Changes to a minibinder against a Gfa-like protein

The target was a Gfa-like protein from Paracoccaceae.

Target sequence: MKAHCLCGAVEFDAEIASDKIQACHCKQCQRWTGGGPLVIALVKNVTVSGADHIASFRASEWGERAFCKTCGSTLYWKMQGGGITDLPVGLFEDQSGFTMGEEIFVDHRPDWLPHWEAAGQSTEAQEQEKLRAYREARE

Starting minibinder: GRQKEIASRLLDEAELEEFERYMQENGDEIVEELEEAEGDEEEMKRIFMKHAGKNELFFNLFRLFRVEGEIYEFYLYLKELAQ

A model of the two together, with the target as the first chain:
């Protein structure tokens, strides 16, 4: 499936690993998107065109956030040293067939934002166990 | 099996082999913790999240099985791989 940033300088071709998508409500994701969650589809076999237009920001020890340096579009979060395994659903030209599978950091979802019907949910405390383990694995 | 079919939607053959080796080296402890927590979904989720922080392939498979609503199948897969 094809995806691209707002200006088209960065393009992806990827296989969808699941038609179930995930919404992350953590505060970094809200600030990065500008008001809502970061919503991603899990992917594999990602091919990138225009990689010289990609910049990254390491907002935490465990991951980095990539964006287009021409238009600012959010491109992906990934684990430090890892590969691209998810893309924001808004980058895909064809979003038909996606259904919400899970919301994470739901305790940070603001009251003005409704939740998705039938989505699985996890809290900050549940997600922070992963970060603690990441830090311990590096000690 | 169904678990490996799900896992192959995200991991290629080399990554699957790497994850299998990871579980052969680390899986006894992981599975022991999960077996002690069996029947307690919240504790099992905590254990999964702990180990997802230690290994990228574990993290990615956990995300996949979780969004598919197949967390118990992930547990069975880990048991199979740990021998």
């Amino acid at each position: 499936m094809k995806a691209h940033c707002l200006c088209g300088a960065v393009e992806f071709d990827a296989e969808i690993a699941s038609d179930k998508i995930q919404a992350c409500h953590c505060k970094q994701c809200q600030r990065w998107t500008g008001g809502g969650p970061l919503v991603i589809a899990l992917v594999k076999n990602v091919t990138v065109s225009g990689a010289d237009h990609i910049a990254s920001f390491r907002a935490s020890e465990w991951g980095e956030r990539a964006f287009c340096k021409t238009c600012g579009s959010t491109l992906y979060w990934k684990m430090q040293g890892g590969g691209i395994t998810d893309l924001p659903v808004g980058l895909f030209e064809d979003q038909s067939g996606f259904t919400m599978g899970e919301e994470i950091f739901v305790d940070h979802r603001p009251d003005w934002l409704p939740h998705w019907e039938a989505a699985g949910q996890s809290t900050e405390a549940q997600e922070q166990e992963k970060l603690r383990a990441y830090r311990e694995a590096r000690e | 099996g169904r678990q490996k079919e799900i896992a192959s939607r995200l991991l290629d053959e080399a990554e699957l082999e790497e994850f299998e080796r990871y579980m052969q080296e680390n899986g006894d402890e992981i599975v022991e913790e999960l077996e002690e927590a069996e029947g307690d979904e919240e504790e099992m989720k905590r254990i999964f999240m702990k180990h997802a922080g230690k290994n990228e392939l574990f993290f990615n498979l956990f995300r996949l099985f979780r969004v598919e609503g197949e967390i118990y199948e992930f547990y069975l897969y880990l048991k199979e791989l740990a021998q």

Every structure and outcome here was computed, and no binding was measured.

Trial 1, R9Y+K54F+N60T+V67D, came out far behind the starting design, the initial reference, in the prediction. The binder's Arg9, Lys54 and Val67 had rested against target Ala17, Ala133 and Lys20, respectively, and its Asn60 had hydrogen-bonded to target Thr85. The variant could not be placed reliably on the target, and no single change could be blamed.

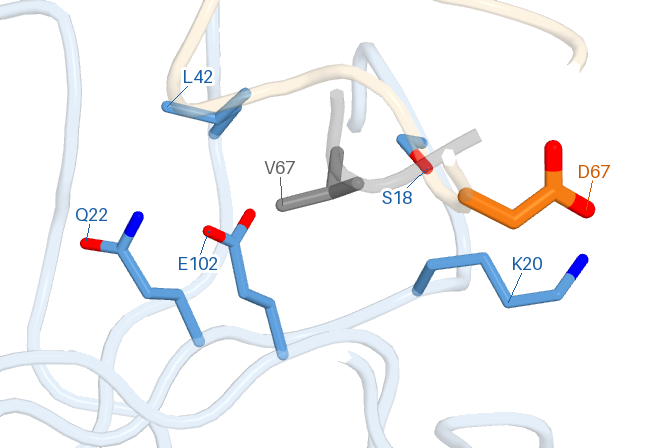
V67D overlaid on the reference pose near target Lys20, Gln22 and Leu42, with the old side chain gray, the new one orange and target residues blue. The close-ups each come from a single predicted structure, whose polar contacts are dashed; only those that persist from model to model count as bonds in the text.

Trial 2, G53A+E56P+R63Q+V67A, was expected to be a much weaker binder, and its position was uncertain. Binder Gly53 and Glu56 had hydrogen-bonded to the backbone of target Tyr134 and Gly83, respectively. Glutamine could not reproduce the salt bridge from binder Arg63 to target Asp86, and proline can disturb a helix, but these effects were not separated.

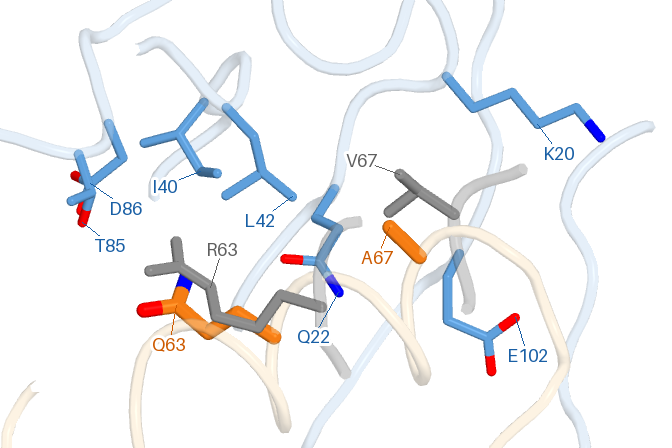
V67A and R63Q near target Lys20, Leu42, Thr85 and Asp86.

With L64T alone, trial 3 fell far behind in the prediction. Leu64, in the binder's fourth helix, had packed against Leu42 on a target strand, whereas the variant found no dependable pose. Threonine is shorter, more polar and less suited to a helix, so it probably served this hydrophobic contact poorly.

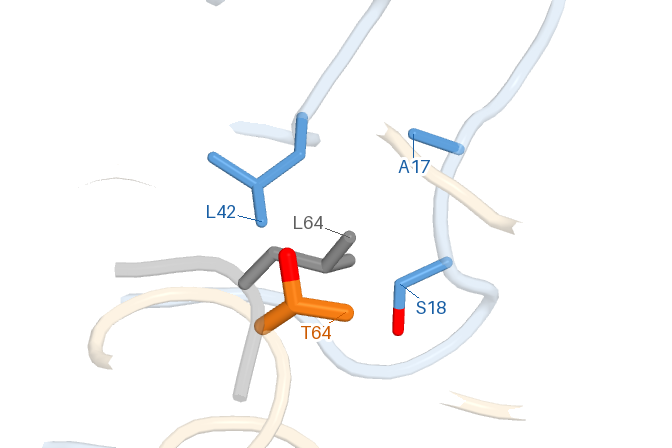
L64T beside target Ala17, Ser18 and Leu42.

E68L, in trial 4, gave what was expected to be a far weaker binder. Binder Glu68 had hydrogen-bonded to Ser18 in a target loop, while lying near the like charge of target Asp19. Leucine offered neither the charge nor the bond, and the docking became uncertain. The hydrogen bond apparently mattered more than any repulsion.

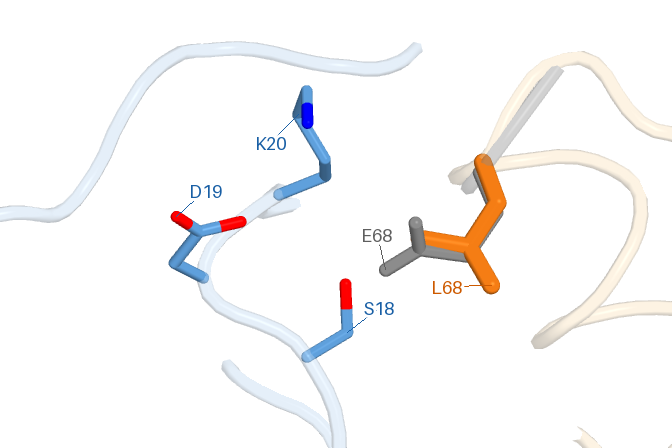
E68L overlaid on the reference pose near target Ser18, Asp19 and Lys20.

Trial 5 made the change L11M and came out far behind in the prediction, without a clear binding position. Leu11, in a binder loop, had only grazed target Lys44, so the contacts did not explain a loss this large.

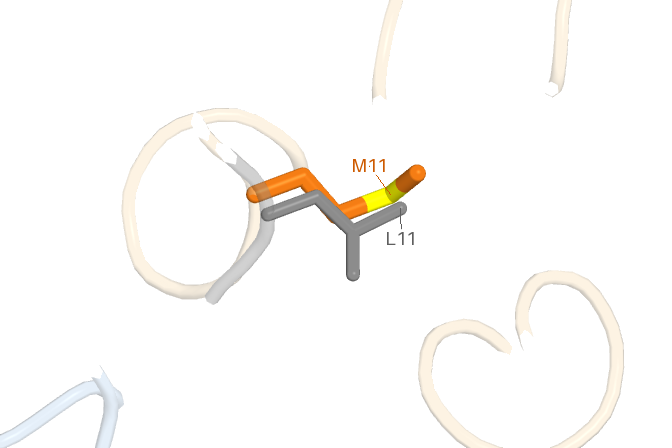
L11M, with no target residue close enough to be drawn.

In trial 6, R66K was expected to be a weaker binder. Arg66, in the binder's fourth helix, had formed salt bridges with target Glu102 and Glu127, close to the like charge of target Lys130. Lysine kept the same contacts. Arginine's broader charged group may have engaged the carboxylates better, although the contacts themselves showed no difference.

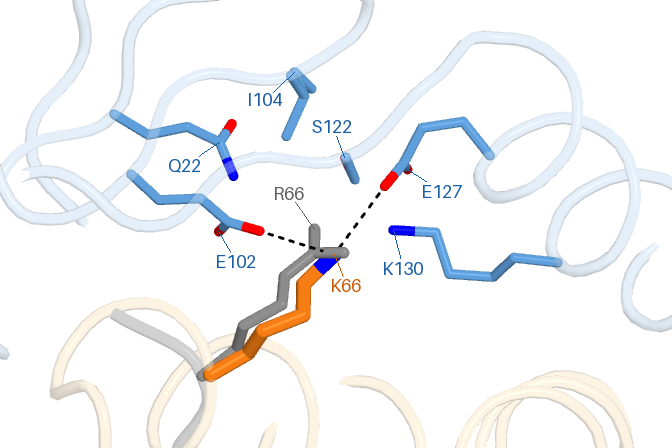
R66K among target Glu102, Glu127 and Lys130.

The prediction put G53A, trial 7, behind the reference. Gly53, in the binder's third helix, had made a backbone-to-backbone hydrogen bond with target Tyr134. With alanine the pose was unreliable, perhaps because even a methyl group hindered so close an approach.

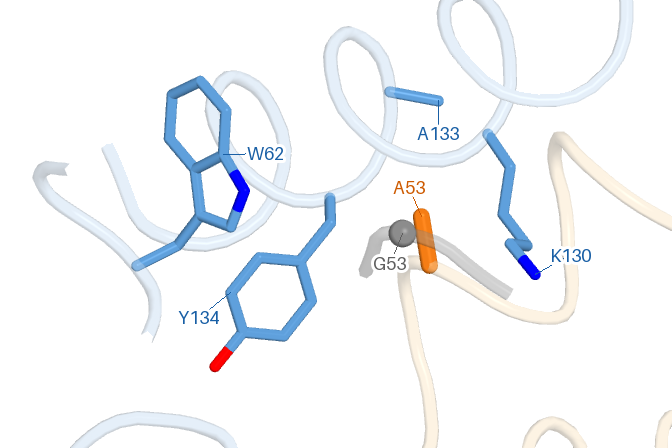
G53A near target Lys130, Ala133 and Tyr134.

Trial 8, V67N, was expected to be a much weaker binder and could not be docked with confidence. Binder Val67 had leaned on target Lys20, whose side chain has a long nonpolar stem. A polar amide was probably a poor substitute for valine's compact hydrocarbon surface.

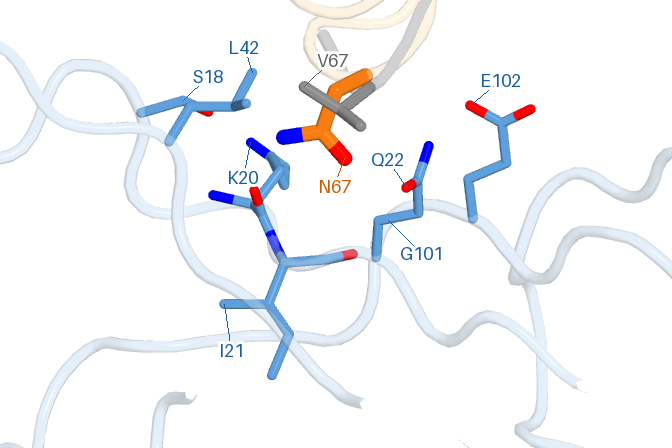
V67N overlaid on the reference pose near target Lys20, Ile21, Gln22 and Leu42.

G53D came out far behind in the prediction for trial 9, with no settled pose. Like alanine, aspartate put a side chain where the binder's backbone had met target Tyr134. Its greater size and its charge may explain why it fared worse than alanine.

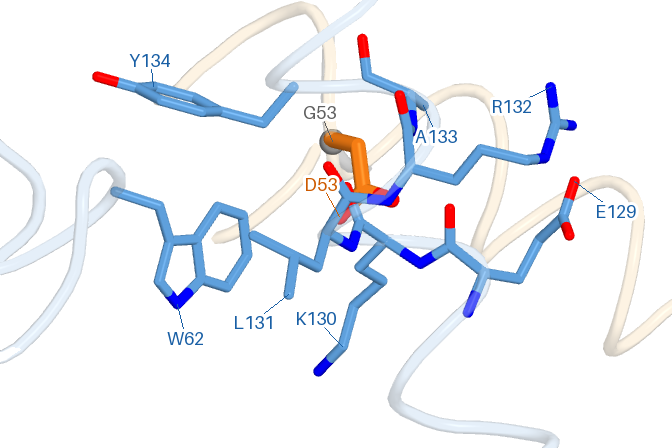
G53D overlaid on the reference pose near target Glu129, Lys130 and Tyr134.

Trial 10 tested E56A, which was expected to be a weaker binder. Glu56, in the binder's fourth helix, had lain against target Met79 and Gly82 and hydrogen-bonded to the backbone of target Gly83. Alanine kept no lasting contact, presumably because it was too short and had no polar tip.

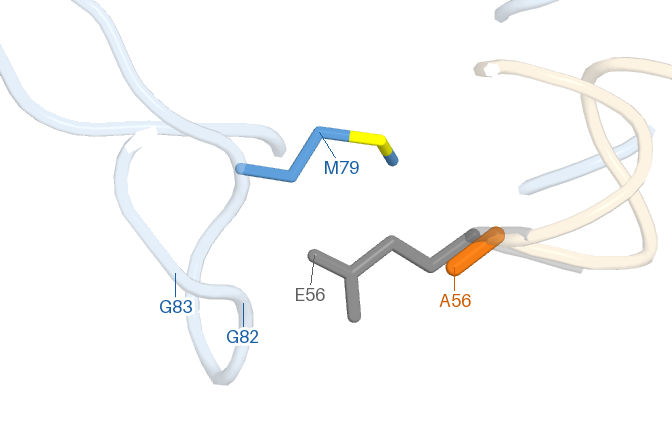
E56A near target Met79, Gly82 and Gly83.

For L10Y, in trial 11, the prediction was a far weaker binder. Leu10, in the binder's first helix, had packed against target Ala17. The tyrosine variant lacked a trustworthy pose, suggesting that a bulky, rigid ring did not fit there.

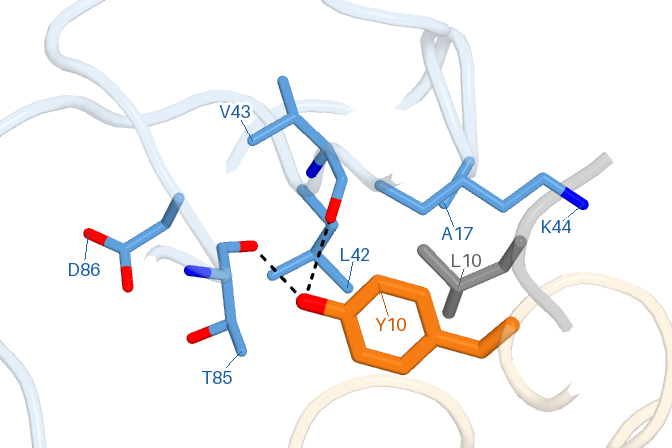
L10Y near target Ala17, Leu42, Lys44 and Thr85.

R46K, trial 12, came out about level with the reference in the prediction. Arg46, in the binder's third helix, had formed a salt bridge with target Glu129, which lysine only brushed. That bridge seemed to contribute little, and the change was not kept.

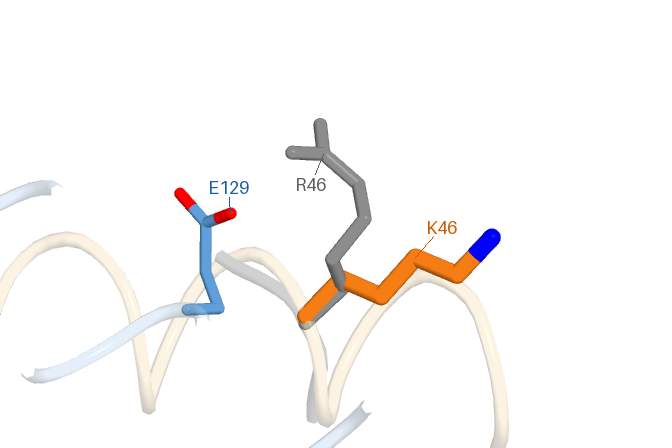
R46K beside target Glu129.

In trial 13, R66D was expected to be a much weaker binder, and its placement was doubtful. Aspartate put a negative charge where binder Arg66 had paired with target Glu102 and Glu127. Since lysine had cost less, positive charge and reach both seemed valuable at this acidic patch.

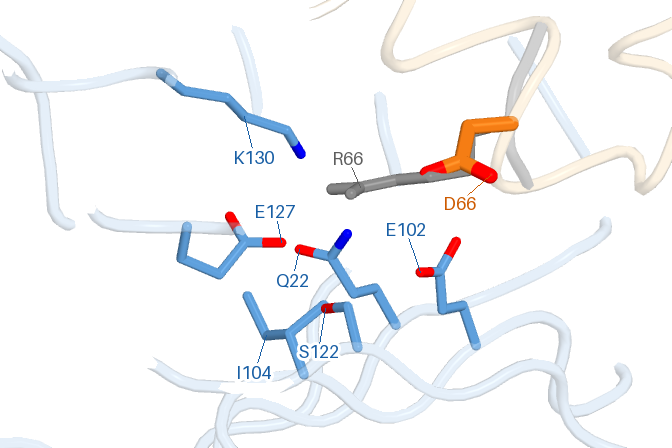
R66D among target Glu102, Glu127 and Lys130.

Trial 14, L10M, came out ahead in the prediction and became the reference. Where binder Leu10 had met target Ala17, methionine lay against target Leu42 and Thr85, and binder Arg9 gained a backbone hydrogen bond to target Lys44. A slender, flexible side chain could probably reach surfaces that branched leucine missed, without the bulk of tyrosine.

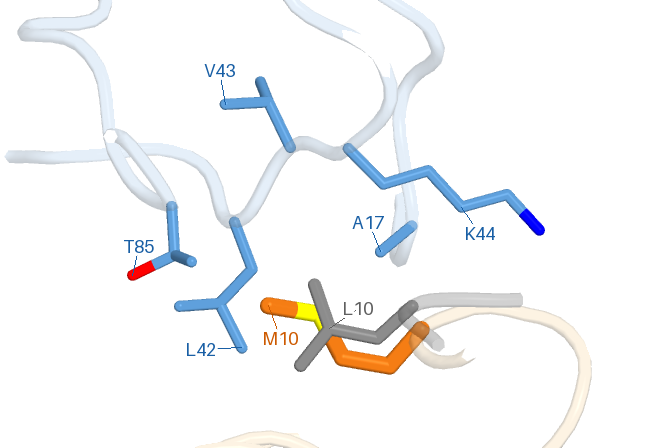
L10M near target Ala17, Leu42, Lys44 and Thr85.

Trial 15 combined E56V+R63V+R66N+E68D and fell far behind the new reference in the prediction, with no reliable pose. The changes removed the binder side chains that had hydrogen-bonded to target Gly83 and Thr85 and formed salt bridges with target Asp86, Glu102 and Glu127. They also shortened the one reaching target Ser18. Any of these could have contributed.

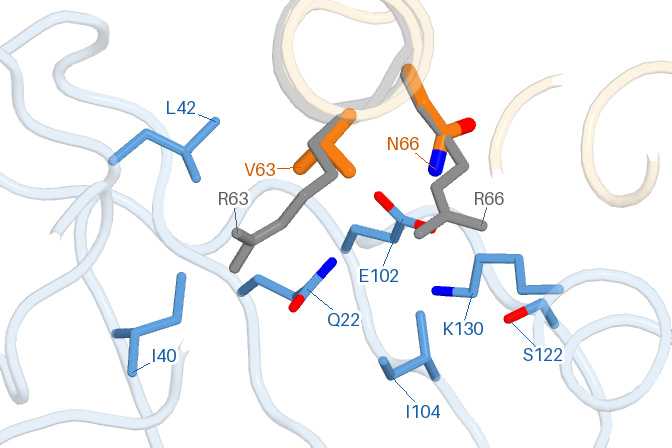
R66N and R63V overlaid on the reference pose near target Leu42, Glu102 and Ser122.

With K4R, trial 16 was expected to be a stronger binder, and the change was carried forward alongside L10M. Neither lysine nor arginine at this position in the binder's first helix stayed in touch with the target, so the contacts left the gain unexplained.

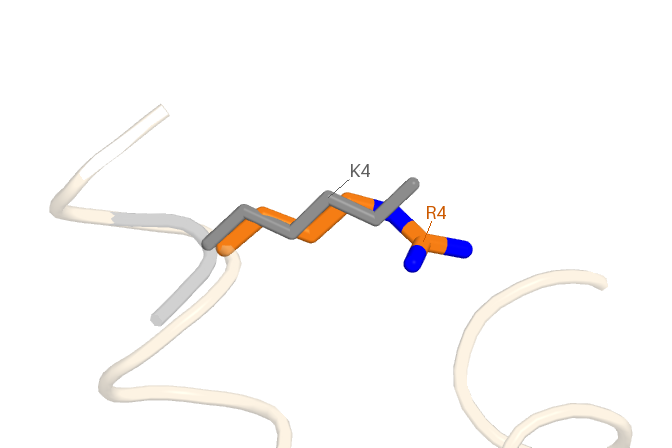
K4R, with no target residue near enough to be shown.

Trial 17, F48M+H51W+L57N+E70K, came out ahead in the prediction, and all four changes entered the reference. None of these binder positions held a lasting target contact before or after. Elsewhere, binder Glu42 gained packing against target Gln126 and a salt bridge to target Lys130, while binder Met49 left target Gln126 and Glu127 and met Tyr134. Binder Met10 lost its contact with target Leu42. The changes may have reseated the third helix, but none could be credited individually.

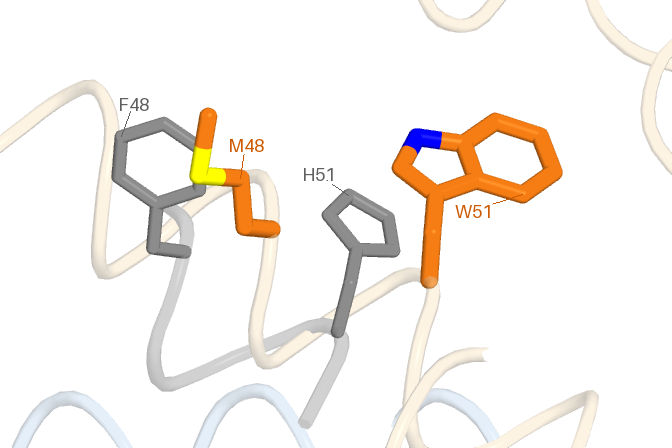
F48M and H51W, with no target residue close enough to be drawn.

E42P, in trial 18, was expected to be a weaker binder than this reference. Unlike binder Glu42, proline hardly reached target Gln126 and made no salt bridge with target Lys130. Binder Phe62 gained a contact with that lysine, but binder Arg66 lost a hydrogen bond to target Ser122, and binder Val67 lost contact with target Ile21 and Gln22. Both the missing charge and proline's constraint on the helix may have mattered.

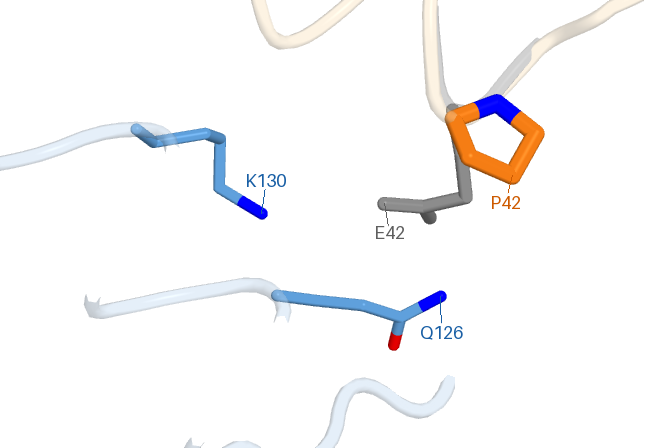
E42P near target Gln126 and Lys130.

Trial 19, A52L, came out behind in the prediction. Ala52, in the binder's third helix, had only skimmed target Tyr134, whereas leucine packed against target Lys130, and binder Val67 gained a contact with target Glu102. However, binder Glu42 lost its hold on target Gln126 and Lys130, and binder Met49 left target Tyr134. The larger side chain apparently displaced contacts worth more than those it added.

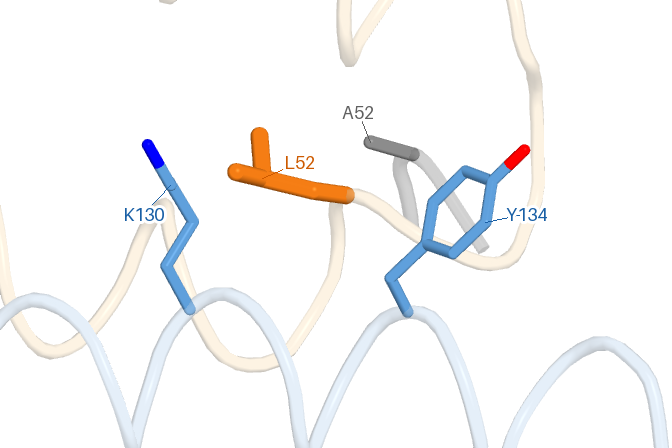
A52L near target Lys130 and Tyr134.

The best design was therefore that of trial 17, carrying K4R+L10M+F48M+H51W+L57N+E70K. It was expected to be a much stronger binder than the starting design, and its interface was predicted with confidence.

Final minibinder: GRQREIASRMLDEAELEEFERYMQENGDEIVEELEEAEGDEEEMKRIMMKWAGKNENFFNLFRLFRVEGKIYEFYLYLKELAQ

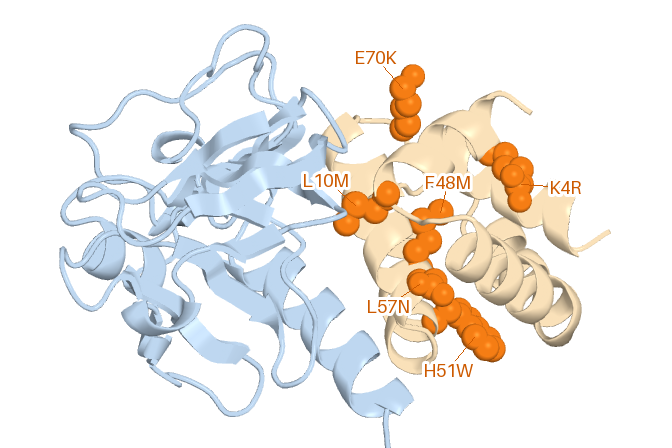
The whole final complex, with the target pale blue, the binder pale orange and the side chains that differ from the start as orange spheres.

Against this target, the predictions favored a fourth helix combining nonpolar packing with well-placed charges. Binder Leu64 covered target Ala17 and Leu42, and binder Val67 met target Lys20, Ile21, Gln22 and Leu42; the polar replacement tried alone at each fared badly. Binder position 66 did best with arginine facing target Glu102, Glu127 and Ser122, and position 68 with glutamate reaching target Ser18. Binder Arg63 paired with target Asp86, although it was never changed alone. Binder Glu56 was preferred to alanine early on, but had no steady contact in the final model.

In the binder's first helix, the predictions favored flexible methionine at position 10, against target Thr85. In its third helix, they favored Glu42 pairing with target Lys130, and small residues at positions 52 and 53, with Met49 lying against target Lys130 and Tyr134. Position 46 accepted either arginine or lysine. The changes to avoid were tyrosine at binder position 10, methionine at 11, proline at 42, added bulk at 52 or 53, and a negative charge at 66. Most of the retained changes lay outside the direct contacts, so the predictions also rewarded attention to the residues behind the interface.